A flat protein surface offers a binder little to enclose, so oily side chains must find a close fit while nearby charges stay paired or exposed to water. The target here, a YybH family protein from Alphaproteobacteria, poses this problem with a site of largely hydrophobic strands bordered by acidic residues. The binder is an antibody Fv, numbered sequentially along each chain. All structures and outcomes come from computation, with none measured in the laboratory.

Target: MRHGDATFNQGDAKTVASLYIDDAMLLPPTHDVIEGTAGIEQFFTGVIGSGATDHTLQPIRIVEDDDTVVAAARWTAKGKDQDGVATTFQGMATHVFEKQDDGSLKLGLHTFN

Starting design: VH: DVQLQESGPGLVKPSQSLSLTCSVTGYSITSGKFWNWIRQFPGNKLEWMGYISYKGKTLYNPSLKNRVSITRDTSKNQFFLKLNSVTAEDTARYYCTRIHRLIMYWGQGTLVTVSA VL: DIVMTQSQKFMSTSVGDRVSITCKASQNVLVFVAWYQQKPGQSPKLLIYSAITRHTGVPDRFTGSGSGTDFTLTINNMKSEDLADYFCQQTFDALRTFGAGTKLELK

Modelled complex:
């Protein structure tokens, strides 16, 4: 079950960023608006560098039309709280995929809390 | 409803080219979708061969790129598979399919045997 | 290429059983896996797409789960008409790839 995000769990922010379109938007719990794959790579470099591991996604609902797929999911990750105590972080995520001209999917919008 | 029907010779000699037609009814192949060829070998292994998109763009399985081409005739609402230099290992049931969003819809399939 | 591995080629089962068929992707495909059922002489029939979504007309005893690299098709209360080959497919990359299949057989 928790093997579903091997790219994140391998600690490779560049590979994670490659899942996004060039002008993608990431809306993390910090309330920053992060645009572009360079900013997204930098964000996930920071997340991985803080010790976040064992990221998992548990899909709830998939809705799609001709050009777009929207996936709602629960996420979890292991890390340390502000006191350095090992803990499991969790939340909800929405991924909005855009279908590429070759029929592949890339993330255009990603929000999580 | 959209229908896909494969047609073409059921027997092809080694070293020749395999040519198949997919006739589409109920939807124009230029209005949308991805129009694919998939084959299934004896023993049930499935292999995606490639597509032609509604815009006419093609993509081929790299394992077949030197031998496969997919074309279309939009006036007949048909798309075609050509596979060159066939051997007995190309014996399979060939399906044409369409992809709408993430859903693949299959034709009935046609058996092609490569034999002298 | 994204390799889809179904480690069980055959599974023996009985009517009424709960059966779980697994599929592993060689890299992260998020939720983009489809499951097909195929009976002799027929084309593959779509059961599940996007890992969890049942296709129209598929009985609710068929459920899909998983994300990332590990996916499962579960048949609850197996029926004799469920004896078939089952294939997973990743639908994330345009270069579609399939598992080698799992055949359900009666004990």
């Amino acid at each position: 079950m928790r093997h579903g995000d091997a790219t994140f769990n391998q600690g490779d922010a560049k590979t994670v960023a490659s899942l996004y379109i060039d002008d993608a938007m990431l809306l993390p719990p910090t309330h920053d608006v992060i645009e572009g794959t360079a900013g997204i790579e930098q964000f996930f470099t920071g997340v991985i560098g803080s010790g976040a591991t064992d990221h998992t996604l548990q899909p709830i609902r998939i809705v799609e039309d001709d050009d777009t797929v929207v996936a709602a999911a629960r996420w979890t990750a292991k890390g340390k709280d502000q006191d350095g105590v090992a803990t499991t972080f969790q939340g909800m995520a929405t991924h909005v995929f855009e279908k590429q001209d070759d029929g592949s999917l890339k993330l255009g919008l990603h929000t999580f809390n | 409803d959209v229908q896909l029907q494969e047609s073409g010779p059921g027997l092809v000699k080694p070293s020749q080219s395999l040519s198949l037609t997919c006739s589409v009814t109920g939807y124009s192949i230029t209005s949308g979708k991805f129009w694919n060829w998939i084959r299934q070998f004896p023993g049930n292994k499935l292999e995606w061969m490639g597509y032609i998109s509604y815009k006419g763009k093609t993509l081929y399985n790299p394992s077949l790129k030197n031998r496969v081409s997919i074309t279309r005739d939009t006036s007949k609402n048909q798309f075609f598979l050509k596979l060159n230099s066939v051997t007995a290992e190309d014996t399979a049931r060939y399906y044409c399919t369409r992809i709408h969003r993430l859903i693949m819809y299959w034709g009935q399939g046609t058996l092609v045997t490569v034999s002298a | 290429d994204i390799v889809m591995t179904q480690s069980q080629k055959f599974m023996s089962t009985s009517v009424g059983d709960r059966v779980s068929i697994t599929c592993k992707a060689s890299q992260n495909v998020l939720v983009f896996v489809a499951w097909y059922q195929q009976k002799p002489g027929q084309s593959p029939k779509l059961l599940i797409y996007s890992a969890i979504t049942r296709h129209t007309g598929v009985p609710d005893r068929f459920t899909g789960s998983g994300s990332g690299t590990d996916f499962t098709l579960t048949i609850n209360n197996m029926k004799s008409e469920d004896l078939a080959d089952y294939f997973c497919q990743q639908t994330f990359d345009a270069l579609r790839t399939f598992g080698a299949g799992t055949k359900l057989e009666l004990k």

At the outset, the light chain covers target P59, I62, V69, F97 and L105, while the heavy chain meets target E64 and the loop around D102. Each round mutates the running best and is judged against it.

## Round 1: heavy 102

Heavy L102->Y, in CDR-H3, is predicted to diminish binding. The leucine rests against target E64 and V69, and its backbone hydrogen-bonds to E64. The variant cannot be placed reliably, perhaps because tyrosine is too bulky here.

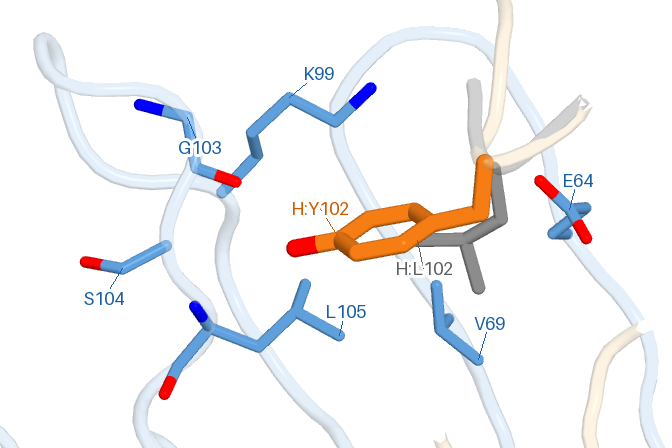
Heavy L102->Y on the earlier pose near target E64 and V69, with the old side chain gray, the new one orange and target residues blue. Dashes in these pictures mark polar contacts in a single prediction; the text follows the consensus of the predictions, so the two can differ.

## Round 2: heavy 34 and 55, light 49

With heavy F34->K/heavy K55->G/light Y49->F, the modelled interface deteriorates. Heavy F34, in CDR-H1, lies against target D102 and G103, whereas heavy K55 and light Y49 only graze target D101 and E64, respectively. No dependable pose emerges. Losing the heavy F34 ring is a plausible cause, but the mutations cannot be separated.

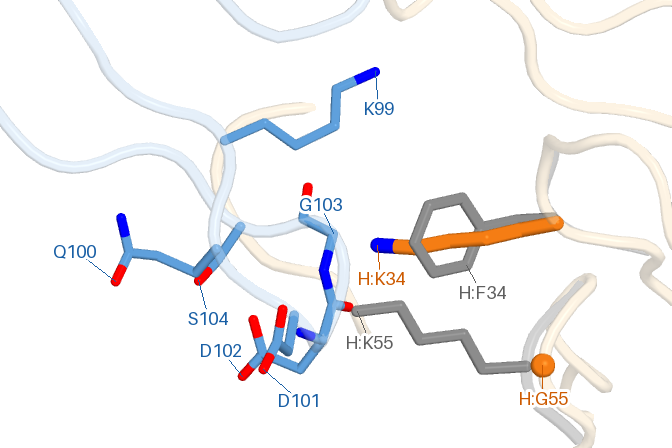
Heavy F34->K/K55->G on the earlier pose, beside target D101, D102 and G103.

## Round 3: light 49

Light Y49->T, in the framework, is predicted to boost binding and becomes the running best. The tyrosine only brushes target E64, and threonine makes no lasting contact. Light N28 also loses its hydrogen bond to target D5, and light I52 its contact with target I60. These changes do not explain the gain.

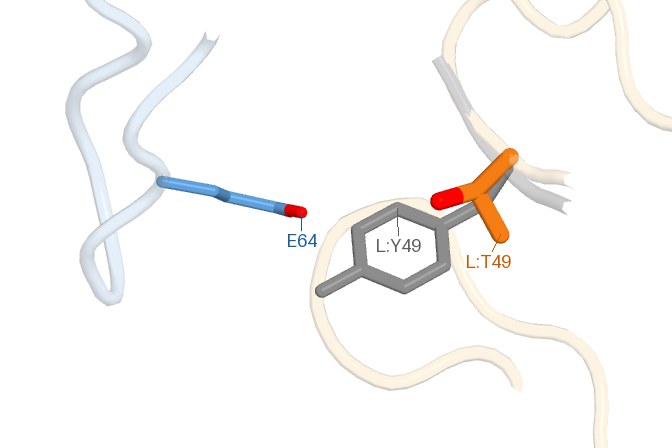
Light Y49->T beside target E64.

## Round 4: heavy 101, light 32 and 50

Heavy R101->Q/light F32->I/light S50->D is inferior by the score. In CDR-H3, glutamine gives up arginine's salt bridges to target D65 and D66 and its hydrogen bond to the E64 backbone. In CDR-L1, isoleucine loses the ring's contacts with target V69, F97 and L105. Light 50 moves from target I62 to P59 as the pose shifts. Any of these could contribute.

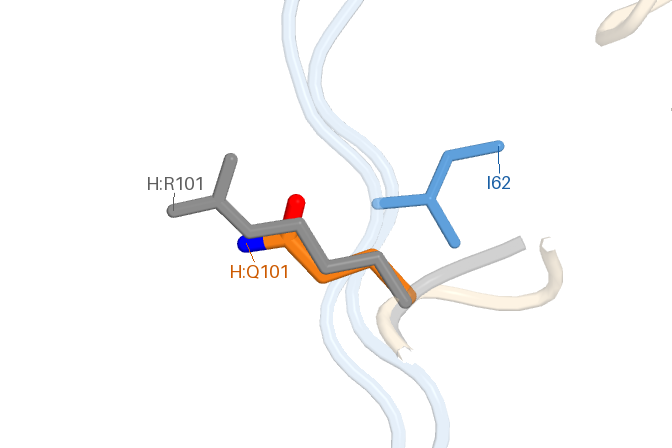
Heavy R101->Q near target I62, with the old binder laid onto the new pose.

## Round 5: light 94

Light A94->K, in CDR-L3, leaves predicted binding about the same and is not kept. Lysine preserves alanine's contact with target D102 and adds a salt bridge to it. A surface ion pair may barely repay the cost of displacing water from both charges.

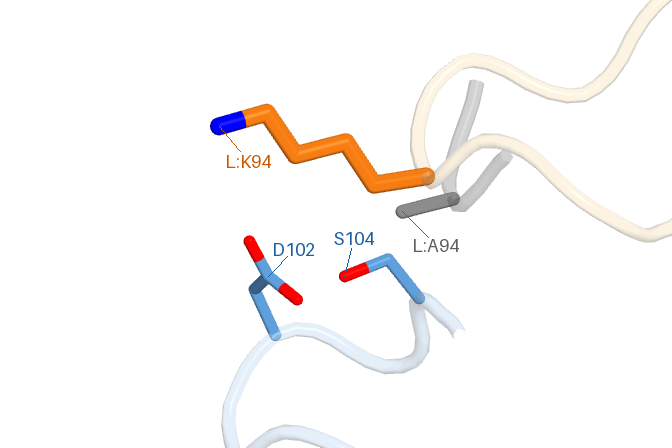
Light A94->K beside target D102 and S104.

## Round 6: heavy 102

Predicted binding is weaker with heavy L102->E, and the pose becomes uncertain. Where leucine sits against target E64 and V69, glutamate would put a negative charge beside another acid and a nonpolar side chain, probably suiting neither.

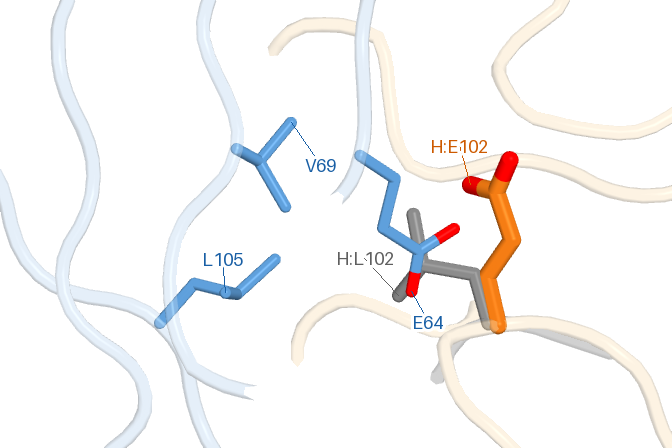
Heavy L102->E on the earlier pose, near target E64, V69 and L105.

## Round 7: light 32

Light F32->I on its own is expected to give a much weaker binder. Phenylalanine spans target V69, F97 and L105, and without it no reliable pose is found. Isoleucine is also hydrophobic, so the ring's reach and flat shape appear to matter.

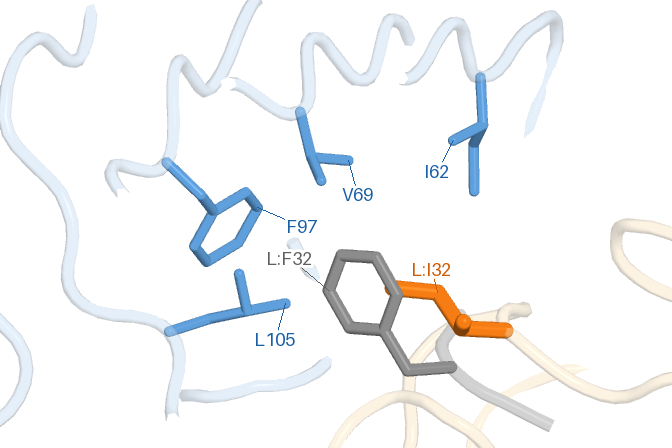
Light F32->I among target I62, V69, F97 and L105.

## Round 8: heavy 102

Heavy L102->Y, now alongside light T49, is far inferior by the score. Again no credible pose replaces the one in which leucine meets target E64 and V69. Together with the glutamate result, this suggests a place for a nonpolar side chain of moderate size.

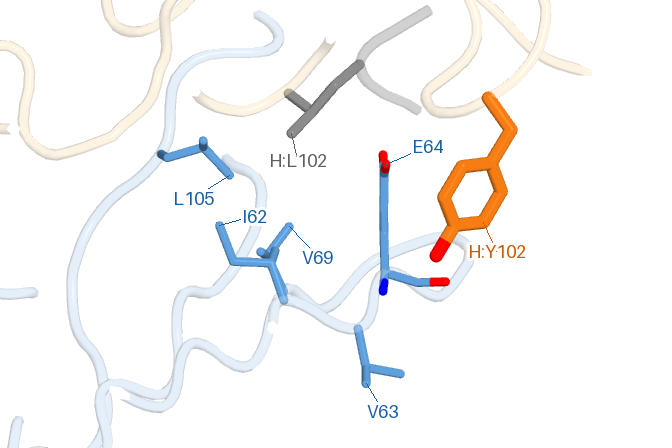
Heavy L102->Y on the earlier pose, near target I62, E64 and V69.

## Round 9: heavy 101, light 96

The modelled interface improves with heavy R101->K/light R96->K, and both are carried forward. Heavy K101 still touches target E64 but lacks arginine's backbone hydrogen bond and its salt bridges to target D65 and D66. Light 96, in CDR-L3, skims target G103 as before, while light F92 gains packing against target L105. Neither mutation can be credited alone, but the salt bridges seem dispensable.

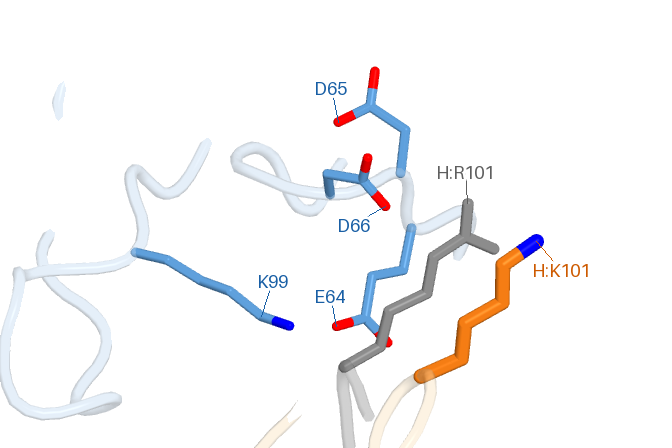
Heavy R101->K near target E64, D65, D66 and K99.

## Round 10: light 52

Light I52->V, in CDR-L2, is predicted to diminish binding. Both residues contact target P59, so no lost partner accounts for the result. The shorter valine may simply cover less of the proline.

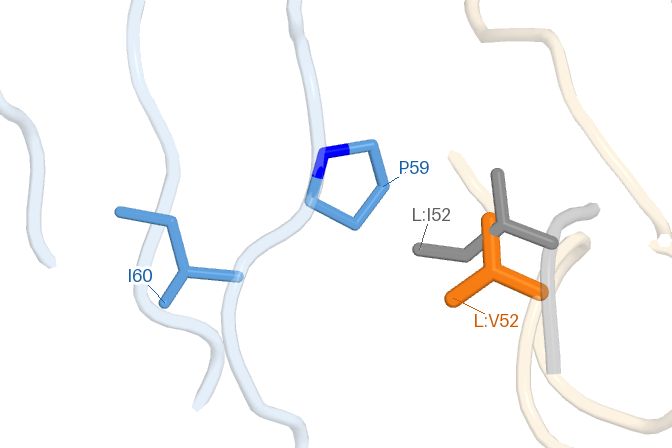
Light I52->V beside target P59 and I60.

## Round 11: light 93

Light D93->N, in CDR-L3, makes predicted binding much weaker. Either residue only grazes target S104, and light N28 even regains its hydrogen bond to target D5. The contacts leave this large effect unexplained, although the mutation does remove a negative charge.

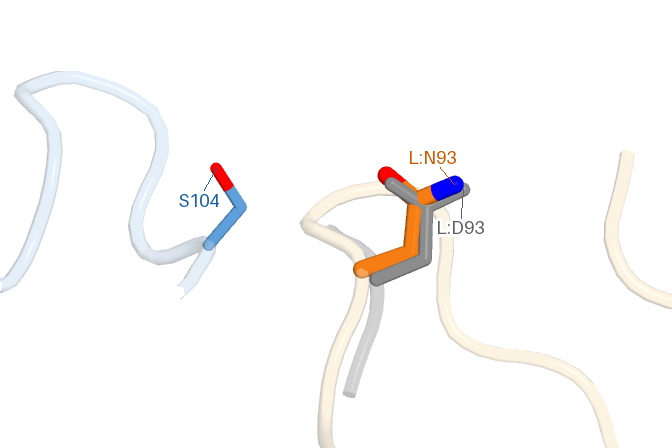
Light D93->N beside target S104.

## Round 12: heavy 34, light 91

Heavy F34->L/light T91->D is about level by the score, so the running best stands. Leucine leaves target D102 and only brushes G103, while light 91 stays at the fringe of target L105. Elsewhere, heavy L102 gains contact with target V69, light K96 hydrogen-bonds to the target G103 backbone, and heavy K101 leaves target E64. Gains and losses may cancel.

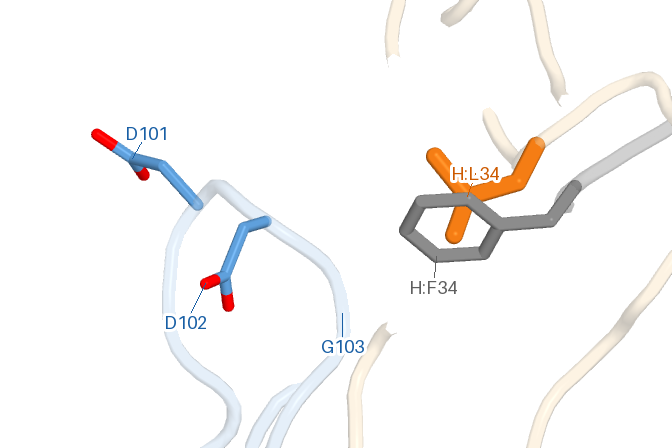
Heavy F34->L beside target D101, D102 and G103.

## Round 13: heavy 34

The modelled interface deteriorates with heavy F34->E. Glutamate trades the ring's packing on target D102 and G103 for a salt bridge to target K99. The pose shifts, and heavy Y51 loses both its packing and its hydrogen bond at target D102. The new ion pair apparently cannot make up for the looser hold on this loop.

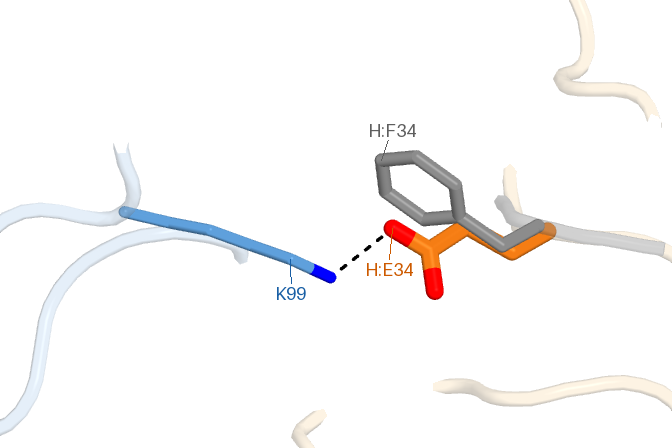
Heavy F34->E near target K99, with the old binder laid onto the new pose.

## Round 14: light 52

Light I52->F is expected to yield a weaker binder. The ring still meets target P59, but light V31 loses target I62 and heavy F34 loses target D102. With valine also inferior, isoleucine seems to have the size that fills this spot without disturbing other contacts.

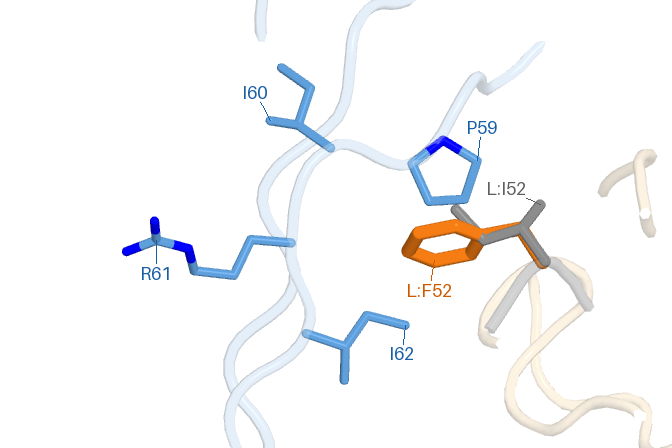
Light I52->F beside target P59, I60 and I62.

## Round 15: light 30

Predicted binding is much stronger with light L30->F, in CDR-L1, and the mutation is kept. Leucine reaches only target F97, whereas phenylalanine contacts L19, H95, F97 and L107. Light I52 also picks up target I62. The larger ring probably fills a mostly hydrophobic hollow that leucine leaves partly empty.

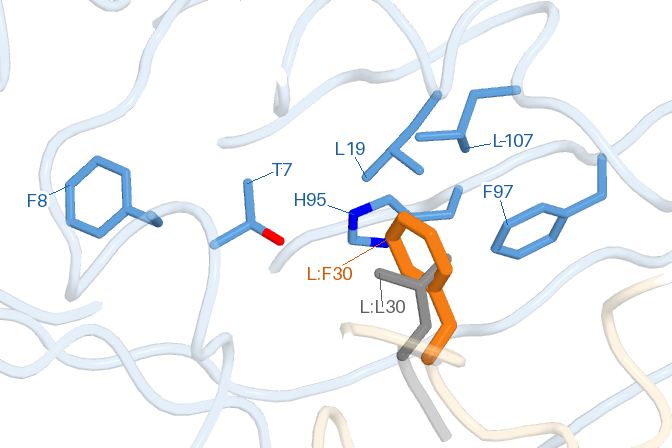
Light L30->F among target L19, H95, F97 and L107.

## Round 16: heavy 54 and 101, light 93

Heavy Y54->D/heavy K101->Y/light D93->E is superior by the score and becomes the running best. Heavy 101 leaves target E64 to lie against K99 and G103 and hydrogen-bond to the Q100 backbone. Heavy 54, in CDR-H2, has no stable contact before or after. Light E93 retains the negative charge and grazes target G103 as well as S104. The new tyrosine is the likeliest contributor, though it is not tested alone.

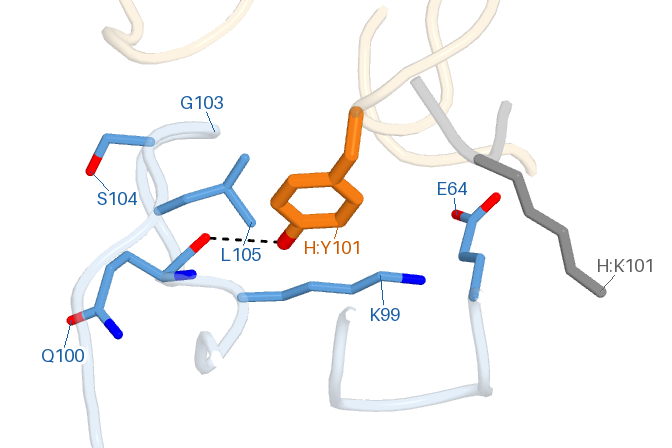
Heavy K101->Y near target E64, K99, Q100 and G103, with the old binder laid onto the new pose.

## Round 17: heavy 101, light 30 and 53

Heavy Y101->R/light F30->L/light T53->I is predicted to diminish binding greatly, and no trustworthy pose remains. The reversions remove the rings that meet the target's K99 to G103 stretch and the hollow by F97, while light T53 only brushes target I62. Round 15 makes the loss of light F30 a likely cause, but the others may contribute.

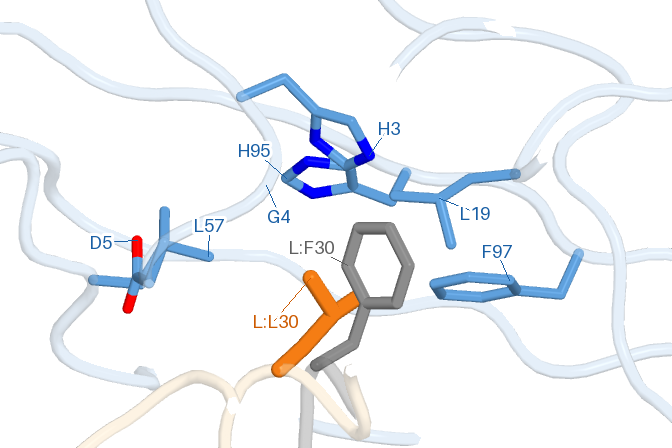
Light F30->L near target L19, H95 and F97.

## The final design

The best design comes from round 16 and carries heavy Y54->D/R101->Y and light L30->F/Y49->T/D93->E/R96->K. Its modelled interface is confidently placed and far superior to the starting one by the score.

Final design: VH: DVQLQESGPGLVKPSQSLSLTCSVTGYSITSGKFWNWIRQFPGNKLEWMGYISDKGKTLYNPSLKNRVSITRDTSKNQFFLKLNSVTAEDTARYYCTRIHYLIMYWGQGTLVTVSA VL: DIVMTQSQKFMSTSVGDRVSITCKASQNVFVFVAWYQQKPGQSPKLLITSAITRHTGVPDRFTGSGSGTDFTLTINNMKSEDLADYFCQQTFEALKTFGAGTKLELK

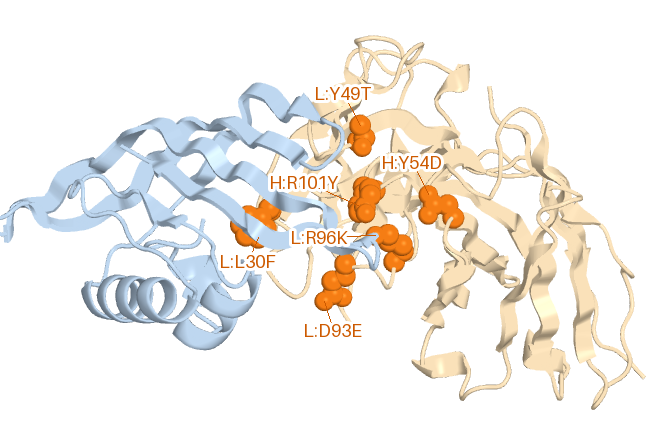
The final complex, with the target pale blue, the binder pale orange and side chains that differ from the start shown as orange spheres.

## What the target wants

The predictions favor phenylalanine at light 30 and 32, covering the hydrophobic surface around target F97, with light F92 against target L19 and L105. They favor medium-sized aliphatic side chains alongside: isoleucine at light 52 on target P59, and leucine at heavy 102 on target E64 and V69.

Around the target's D102 loop, the favored design uses heavy F34, Y51 and Y101, combining ring packing with hydrogen bonds to the target backbone. It also keeps an acid at light 93 and a small threonine at light 49, for reasons the contacts do not reveal.

The predictions argue against replacing the light 30 or 32 rings with aliphatic residues, resizing light 52, placing tyrosine or glutamate at heavy 102, putting a charge at heavy 34, or neutralizing light 93. Despite the site's many acids, well-fitted packing does more for modelled binding than added salt bridges.